Mutating a minibinder against an SH3b domain-containing protein

The surface this binder covers is a largely hydrophobic helical stretch near the end of the target chain, together with the tail beyond it and nearby loops. The target is an SH3b domain-containing protein from Aurantimonadaceae, possibly just one domain of it, and the binder has 93 residues and three helices. Every structure and binding outcome here is predicted, not measured.

Target sequence: MRFNPRRHTWRIICVATVFATIATPGSAGVDLPVPRFVSLKASKANVRSGPSLSYQISWVYVRSGIPLEIYQEFGNWRRIRGMDGKSGWINGALLSGRRTAQVASWAQTPVPLYAAPDKRSAVDAKLEQGVILNDLSCDGRWCAVAVRQAQINGYLRQRVLWGVYPNEKINQASQSWLSQVMEIFGNVF

Starting binder: SNAAERLQAAYNEYMAAIEELLLAFMADVDADPYKYKEYLAVLEKDAKKETKRFLKNNSGMSDKQIDERAQKIWEKAEVLALQYVEMKKAEAQ

Predicted complex (target, then binder):
């Protein structure tokens, strides 16, 4: 439950102290690009028609790791869209900057999973649309990925993926670094 | 049970705020690792602020204890933040 009484009760609470003029809530001053890809952290997440709990639930995600594109922000809420083009508002606390991808709806499936970042390399598996891919490392043309359910790794062209922009580079060491520092802050007590 | 749910929600909000600060730091260092000092200063200020806010609202700790805890967390994170800067400088060579 998001609990930020400042935005909803300023007239009633009369929190007219010096501190009311100093800081914005949470990470409001953070300059992250919009649009950007994130992944669903929660294993169950309501998607709403607007950026608060008062808006109707439009649908519910029931699987973590889904790649989602944030294209609008309001407070702690993020307007997202999935591979199917459906959009709605989700609480940002249910999202993670950890990058995942899916075999895209526009790809001619099944797509080959290559042993190396070269179309002439061996094909180790073929993947259907919507397969979630983890542990991304992308050089702008190819992504090294993990297919965790099959316990296999390989390479896919970035253009067959939802969750990665054309020419985008994703560094695995940077993703690992983020996880390590998050653990430090998570041991907060 | 309601108290536990409120604590979990507050923790999730805290962790999301921290993650966004870290992602912003990473983006800034990725663009120019040689300007890291100003990025590190902003990260320290903002991350300590979030940690202290969470502890003030969700622990029985005194203000002195909160300040000390936030500093200890930052000291651990700072080591990794400087390692990130060095990694990005190396990639630029």
């Amino acid at each position: 439950m998001r609990f930020n009484p400042r935005r909803h009760t300023w007239r009633i609470i009369c929190v007219a102290t010096v501190f009311a003029t100093i800081a914005t809530p949470g990470s409001a001053g953070v300059d992250l690009p919009v649009p950007r890809f994130v992944s669903l952290k929660a294993s169950k997440a309501n998607v709403r028609s607007g950026p608060s709990l008062s808006y109707q639930i439009s649908w519910v995600y029931v699987r973590s790791g889904i790649p989602l594109e944030i294209y609008q922000e309001f407070g702690n809420w993020r307007r997202i869209r999935g591979m199917d083009g459906k959009s709605g508002w989700i609480n940002g606390a249910l999202l993670s900057g950890r990058r995942t991808a899916q075999v895209a709806s526009w790809a001619q499936t099944p797509v080959p999973l290559y042993a190396a970042p070269d179309k002439r390399s061996a094909v180790d598996a073929k993947l259907e649309q919507g397969v979630i891919l983890n542990d991304l490392s992308c050089d702008g043309r190819w992504c090294a990925v993990a297919v965790r359910q099959a316990q296999i790794n390989g390479y896919l062209r970035q253009r067959v993926l939802w969750g990665v922009y054309p020419n985008e580079k994703i560094n695995q060491a940077s993703q690992s670094w983020l996880s390590q520092v998050m653990e430090i802050f998570g041991n907060v007590f | 049970s309601n108290a536990a749910e409120r604590l979990q929600a507050a923790y999730n909000e805290y962790m999301a705020a921290i993650e966004e600060l870290l992602l912003a730091f990473m983006a800034d260092v990725d663009a120019d690792p040689y300007k890291y000092k100003e990025y590190l200063a902003v990260l320290e200020k903002d991350a300590k602020k979030e940690t202290k806010r969470f502890l003030k609202n969700n622990s029985g700790m005194s203000d002195k204890q909160i300040d000390e805890r936030a500093q200890k967390i930052w000291e651990k994170a700072e080591v990794l933040a400087l390692q990130y800067v060095e990694m990005k400088k190396a990639e630029a060579q």

All mutations are in the binder. Each design is compared with the baseline, the best design so far, which stays in place unless bettered.

1. Q: Consider alanine 16 to tryptophan and isoleucine 18 to tyrosine, in the first helix. Ala16 rests on target Ala93, and Ile18 on target Phe185. Does predicted binding rise, fall or hold? A: It holds. Trp16 spreads over target Asn76, Arg78, Gly92 and Ala93, hydrogen bonding to the Gly92 backbone, while Tyr18 stays on Phe185. The added contact brings no evident gain.

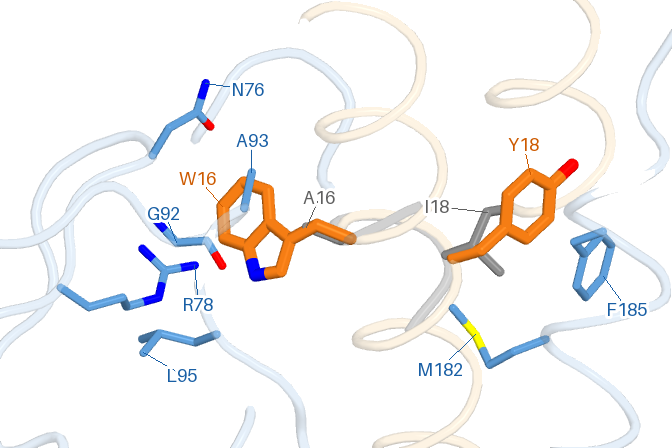
Alanine 16 to tryptophan and isoleucine 18 to tyrosine near target Ala93 and Phe185, with old side chains gray, new ones orange and target residues blue. Here and below, any dashes link polar atoms that lie close in one sampled model; the text counts only contacts that most of the models share.

2. Q: Leu23 lies against target Leu32 and Leu178, and third-helix Ala77 against target Phe185. How does leucine 23 to isoleucine with alanine 77 to methionine fare? A: About equally, by prediction. Ile23 keeps both partners, and Met77 adds target Trp177 and Val181. Binder Leu22 and Leu80 lose Trp177, so packing may simply be redistributed.

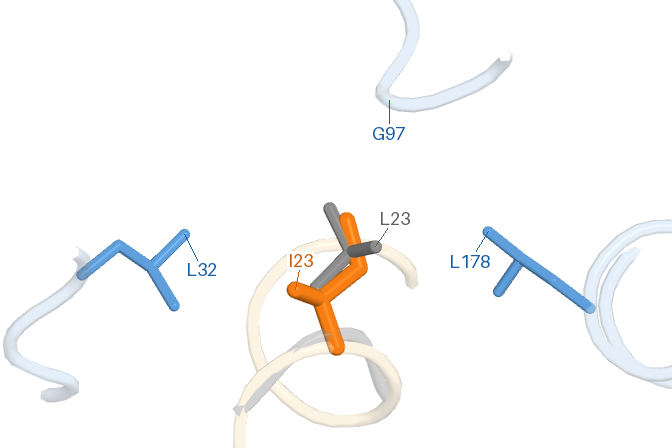
Leucine 23 to isoleucine, with target Leu32 and Leu178.

3. Q: Leu23 meets target Leu32 and Leu178, while second-helix Glu50 has no lasting partner. Would leucine 23 to isoleucine with glutamate 50 to aspartate be worth keeping? A: No, predicted binding declines. Ile23 packs as before, Asp50 grazes target Gly26 and Ser27, and binder Lys88 loses its hydrogen bond to target Ser174. Design 2 tolerates Ile23, so suspicion falls on Asp50, perhaps because aspartate suits helices poorly.

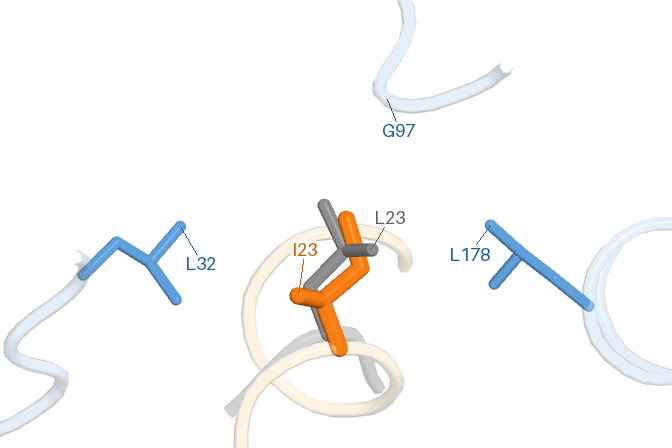
Leucine 23 to isoleucine beside target Leu32, Gly97 and Leu178.

4. Q: Second-helix Leu55 covers Val188 and Phe189 in the target's tail, and third-helix Trp74 brushes target Phe185. Leucine 55 to tryptophan plus tryptophan 74 to isoleucine: good idea or bad? A: Neither; modelled binding holds steady. Trp55 keeps Val188 and hydrogen bonds to its backbone, and Ile74 settles on Phe185. Phe189 shifts to binder Leu7 and Tyr11, while binder Arg69 loses some backbone bonds. Gains and losses seem to cancel.

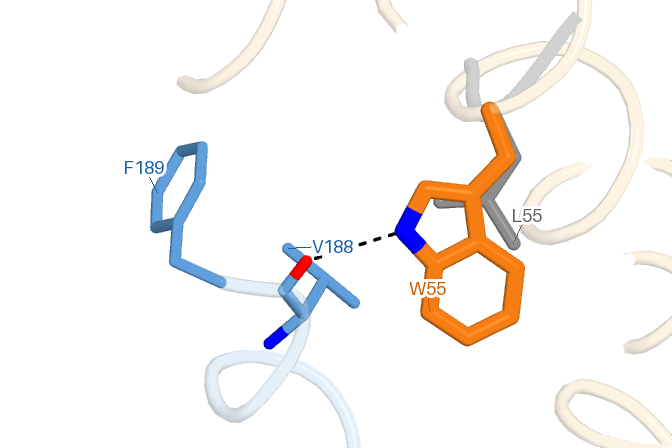
Leucine 55 to tryptophan, with target Val188 and Phe189.

5. Q: Consider methionine 26 to leucine and glutamate 91 to asparagine. Met26 contacts target Ser174, Trp177 and Leu178, and third-helix Glu91 hydrogen bonds to target Asn171. Is binding raised, lowered or preserved? A: It is predicted to be preserved. Leu26 gives up Leu178, Asn91 finds no steady partner, and binder Tyr84 loses its bond to Ser174. These polar links at the interface's edge appear dispensable.

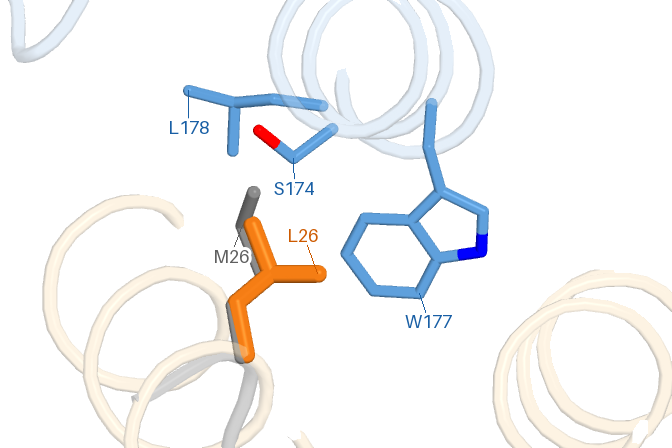
Methionine 26 to leucine, with target Ser174, Trp177 and Leu178.

6. Q: Second-helix Arg53 makes no steady target contact, and third-helix Ile73 sits on target Phe185 and Val188. How does arginine 53 to asparagine with isoleucine 73 to valine compare? A: About equally in the model. Asn53 is likewise unengaged, and Val73 trades Val188 for target Ile184. A smaller hydrophobic side chain apparently covers Phe185 well enough.

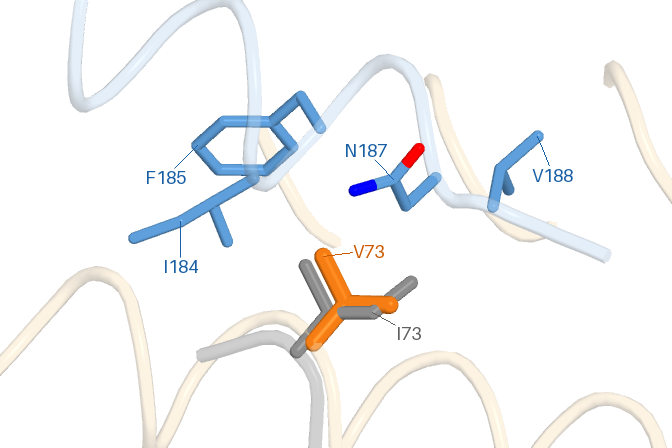
Isoleucine 73 to valine, with target Ile184, Phe185 and Val188.

7. Q: First-helix Asn12 skims target Ala93, and second-helix Asp46 has no regular partner. Would asparagine 12 to aspartate with aspartate 46 to lysine be worth adopting? A: Yes, predicted binding improves, and both mutations enter the baseline. Asp12 still only skims Ala93, but Lys46 hydrogen bonds to the backbone of target Gly29. Lysine's reach and hydrogen-donating tip plausibly help, though neither mutation is tested alone.

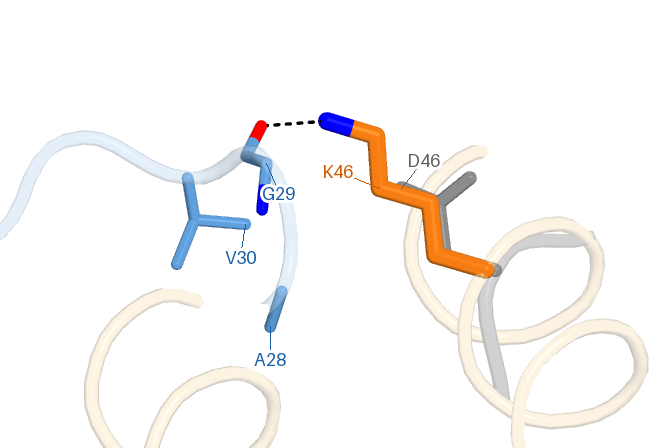
Aspartate 46 to lysine, with target Ala28, Gly29 and Val30.

8. Q: Glu19 hydrogen bonds to target Ser96 and the Gly97 backbone and leans on Leu178 and Met182; Leu55 covers target Val188 and Phe189. Glutamate 19 to methionine plus leucine 55 to phenylalanine: good idea or bad? A: Bad; predicted binding drops. Met19 packs against Gly97, Leu178 and Met182 without the hydrogen bonds, and Phe55 keeps only Val188. Since design 4 tolerates an aromatic at 55, losing glutamate's polar anchor is the likelier cause.

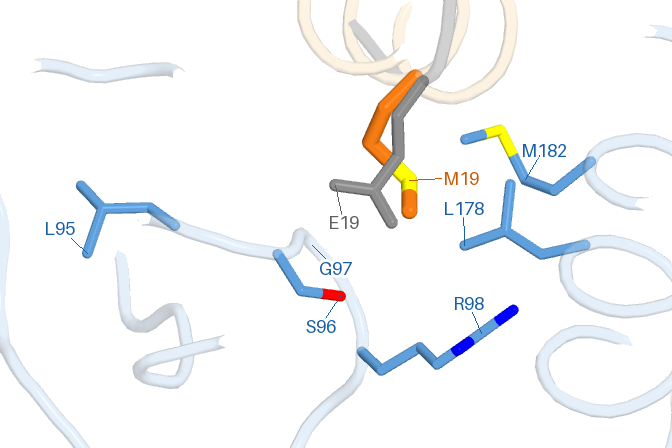
Glutamate 19 to methionine, with target Ser96, Gly97, Leu178 and Met182.

9. Q: Consider leucine 22 to valine and tryptophan 74 to methionine. Leu22 meets target Trp177, Leu178, Val181 and Met182, while Trp74 brushes target Phe185. Does binding rise, fall or hold? A: It is predicted to rise, and both mutations are kept. Val22 releases Met182, which binder Ile18 picks up, and Met74 lies against Phe185. Trimming bulk may seat the target helix better, though Ile74 also reaches Phe185 in design 4 without a gain.

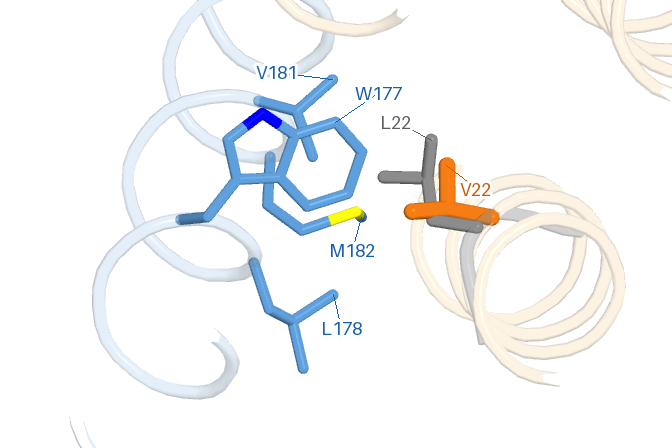
Leucine 22 to valine, with target Trp177, Leu178, Val181 and Met182.

10. Q: Ala24 touches target Gly29 and Val30, and Ala27 has no steady contact. How does alanine 24 to valine with alanine 27 to arginine fare? A: Better, by prediction, and this becomes the baseline. Val24 packs against target Leu32, and Arg27 hydrogen bonds to the backbone of target Asp31. Together they may secure this loop, with arginine's positive charge suiting the nearby aspartate.

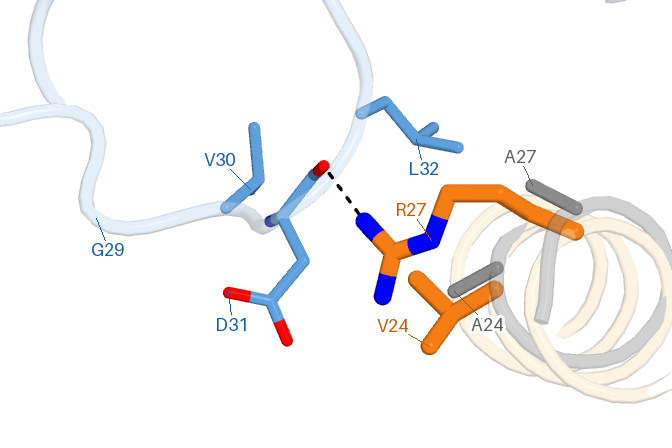
Alanine 24 to valine and alanine 27 to arginine, with target Val30, Asp31 and Leu32.

11. Q: Arg27 bonds to the target's Asp31 backbone, and Leu55 covers target Val188 and Phe189. Would arginine 27 to phenylalanine with leucine 55 to tryptophan be worth keeping? A: No, predicted binding declines sharply, and no reliable binding arrangement emerges. Trp55 is tolerated in design 4, on an earlier baseline, which points toward position 27, where phenylalanine cannot replace arginine's hydrogen bond.

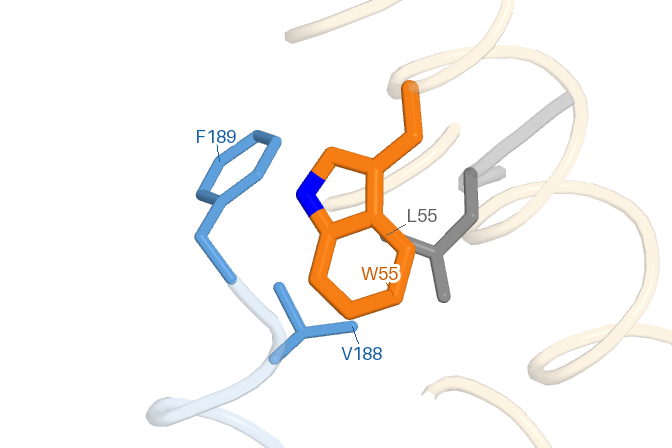
Leucine 55 to tryptophan, overlaid on the baseline's pose, with target Val188 and Phe189.

12. Q: Leu55 lies on target Val188 and Phe189. Third-helix Leu80 contacts target Trp177, Gln180, Val181 and Ile184, its backbone hydrogen bonding to Trp177. Leucine 55 to aspartate plus leucine 80 to glutamine: good idea or bad? A: Bad; predicted binding drops steeply, and the model cannot place the binder with confidence. Both mutations put polar groups against greasy surfaces, and the charged Asp55 may be especially costly.

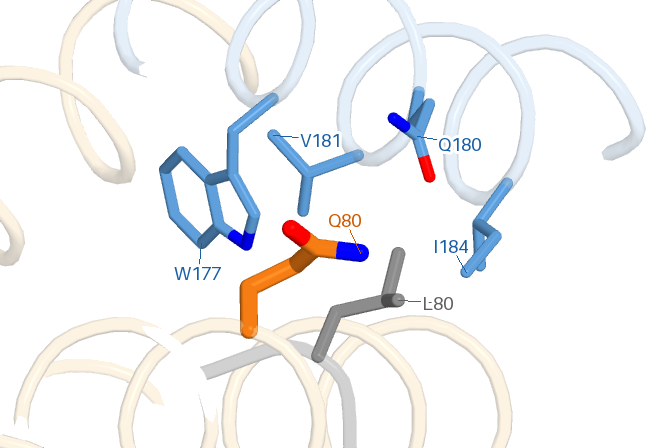
Leucine 80 to glutamine, overlaid on the baseline's pose, with target Trp177, Gln180, Val181 and Ile184.

13. Q: Consider leucine 55 to glutamate and arginine 69 to lysine. Leu55 covers target Val188 and Phe189, while third-helix Arg69 bonds to their backbone and that of target Asn187. Is binding raised, lowered or preserved? A: The prediction is greatly lowered, with no trustworthy complex. As in design 12, an acid faces the hydrophobic tail, a plausible shared cause. Lysine may also grip that backbone less well than arginine.

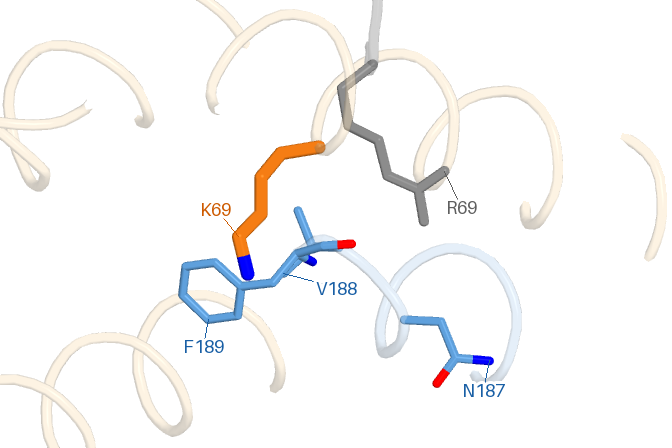
Arginine 69 to lysine, overlaid on the baseline's pose, with target Asn187, Val188 and Phe189.

14. Q: Glu13 grazes target Ala93, and Ala16 rests on it. How does glutamate 13 to methionine with alanine 16 to glycine compare? A: About equally, in predicted binding. Met13 only brushes target Asn76 and Ala93, and Gly16 has no steady contact. With both tryptophan and glycine tolerated at 16, this patch seems to contribute little.

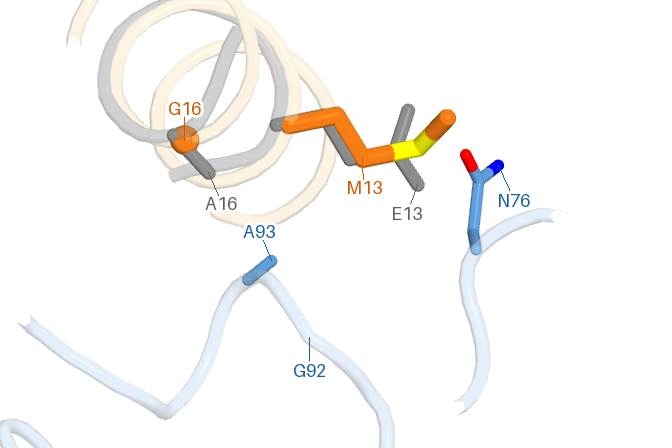
Alanine 16 to glycine and glutamate 13 to methionine, with target Asn76, Gly92 and Ala93.

15. Q: Ile73 sits on target Phe185 and Val188, and Leu80 on target Trp177, Gln180, Val181 and Ile184. Would isoleucine 73 to methionine with leucine 80 to lysine be worth adopting? A: Not especially; computed binding barely changes. Met73 keeps both partners. Lys80 loses Val181 but stays on Trp177 and Ile184 and hydrogen bonds to Gln180. Its long hydrocarbon stem probably stands in for leucine, and this tolerance further implicates Asp55 in design 12.

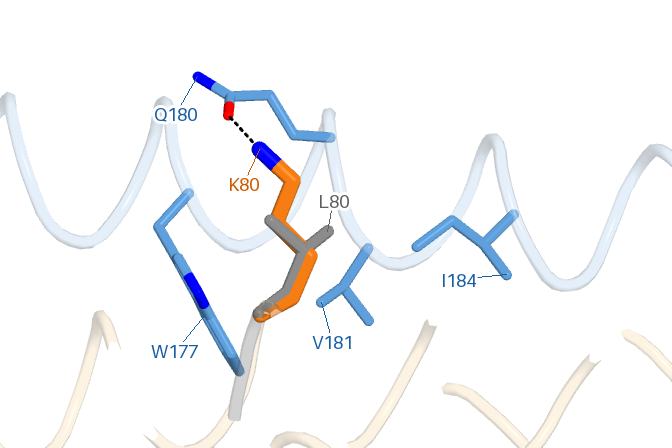
Leucine 80 to lysine, with target Trp177, Gln180, Val181 and Ile184.

16. Q: Arg27 bonds to the target's Asp31 backbone, and Glu91 to target Asn171. Arginine 27 to glutamate plus glutamate 91 to leucine: good idea or bad? A: Bad; predicted binding falls a long way. Neither new residue holds a target contact. Design 5 loses the Asn171 bond harmlessly, so position 27 is the stronger suspect: glutamate cannot donate arginine's hydrogen bond and may repel Asp31.

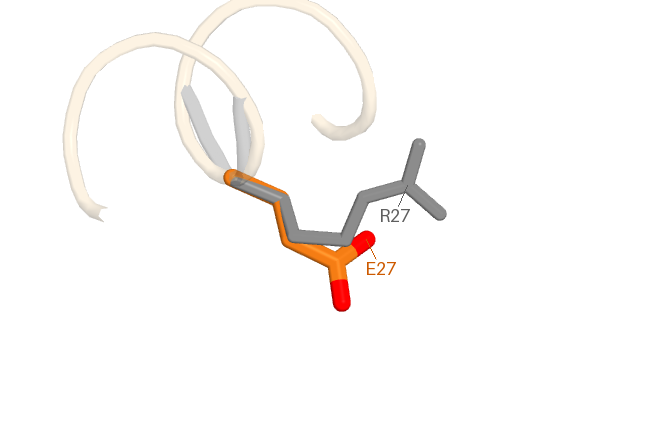
Arginine 27 to glutamate, with the baseline binder overlaid on the new pose and no target residue near enough to draw.

17. Q: Consider valine 24 to glycine and arginine 69 to histidine. Val24 touches target Leu32, and Arg69 bonds to the backbone of target Asn187, Val188 and Phe189. Does predicted binding rise, fall or hold? A: It holds. Gly24 just skims target Gly29 and Leu32, hinting that Arg27 matters more in design 10. His69 keeps the bonds to Val188 and Phe189 and packs against Phe189, apparently an adequate substitute.

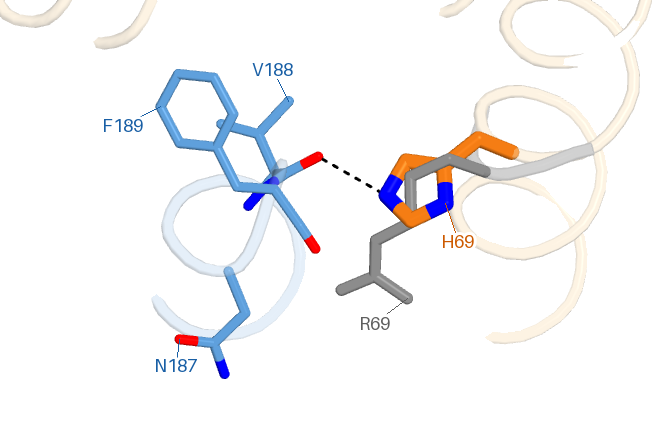
Arginine 69 to histidine, with target Asn187, Val188 and Phe189.

The best overall is design 10, predicted to bind far better than the start. It carries Asp12, Val22, Val24, Arg27, Lys46 and Met74.

Final binder: SNAAERLQAAYDEYMAAIEELVLVFMRDVDADPYKYKEYLAVLEKKAKKETKRFLKNNSGMSDKQIDERAQKIMEKAEVLALQYVEMKKAEAQ

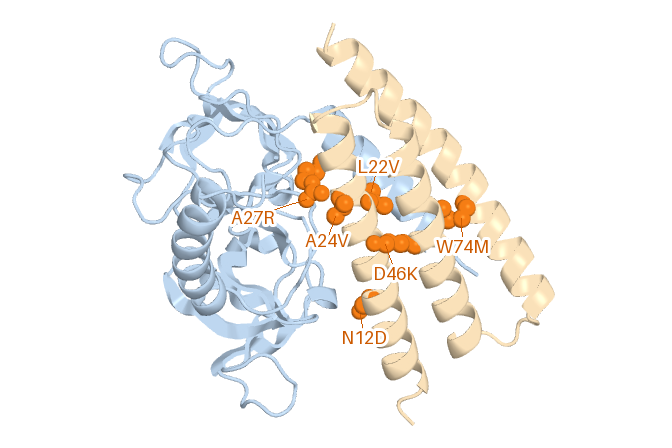
The final complex, target pale blue and binder pale orange, with side chains that differ from the start as orange spheres.

The predictions favor hydrophobic cover for the target's Trp177, Leu178, Val181, Met182 and Phe185, supplied by binder positions including 18, 22, 23, 26, 73, 74, 77 and 80. Extra bulk brings no clear benefit, and lysine can serve at 80. For the target's tail, they favor a hydrophobic residue at 55 and a backbone hydrogen bond partner, arginine or histidine, at 69. On the target's loops, they favor Arg27 at Asp31, Glu19 at Ser96 and Gly97, and probably Lys46 at Gly29. Binder positions 13, 16, 24 and 53 look permissive.

Because every mutation comes paired, individual effects remain inferences. The predictions weigh most heavily against replacing Arg27 or placing an acid at 55, and more tentatively against removing Glu19's hydrogen bonds or shortening Glu50 to aspartate.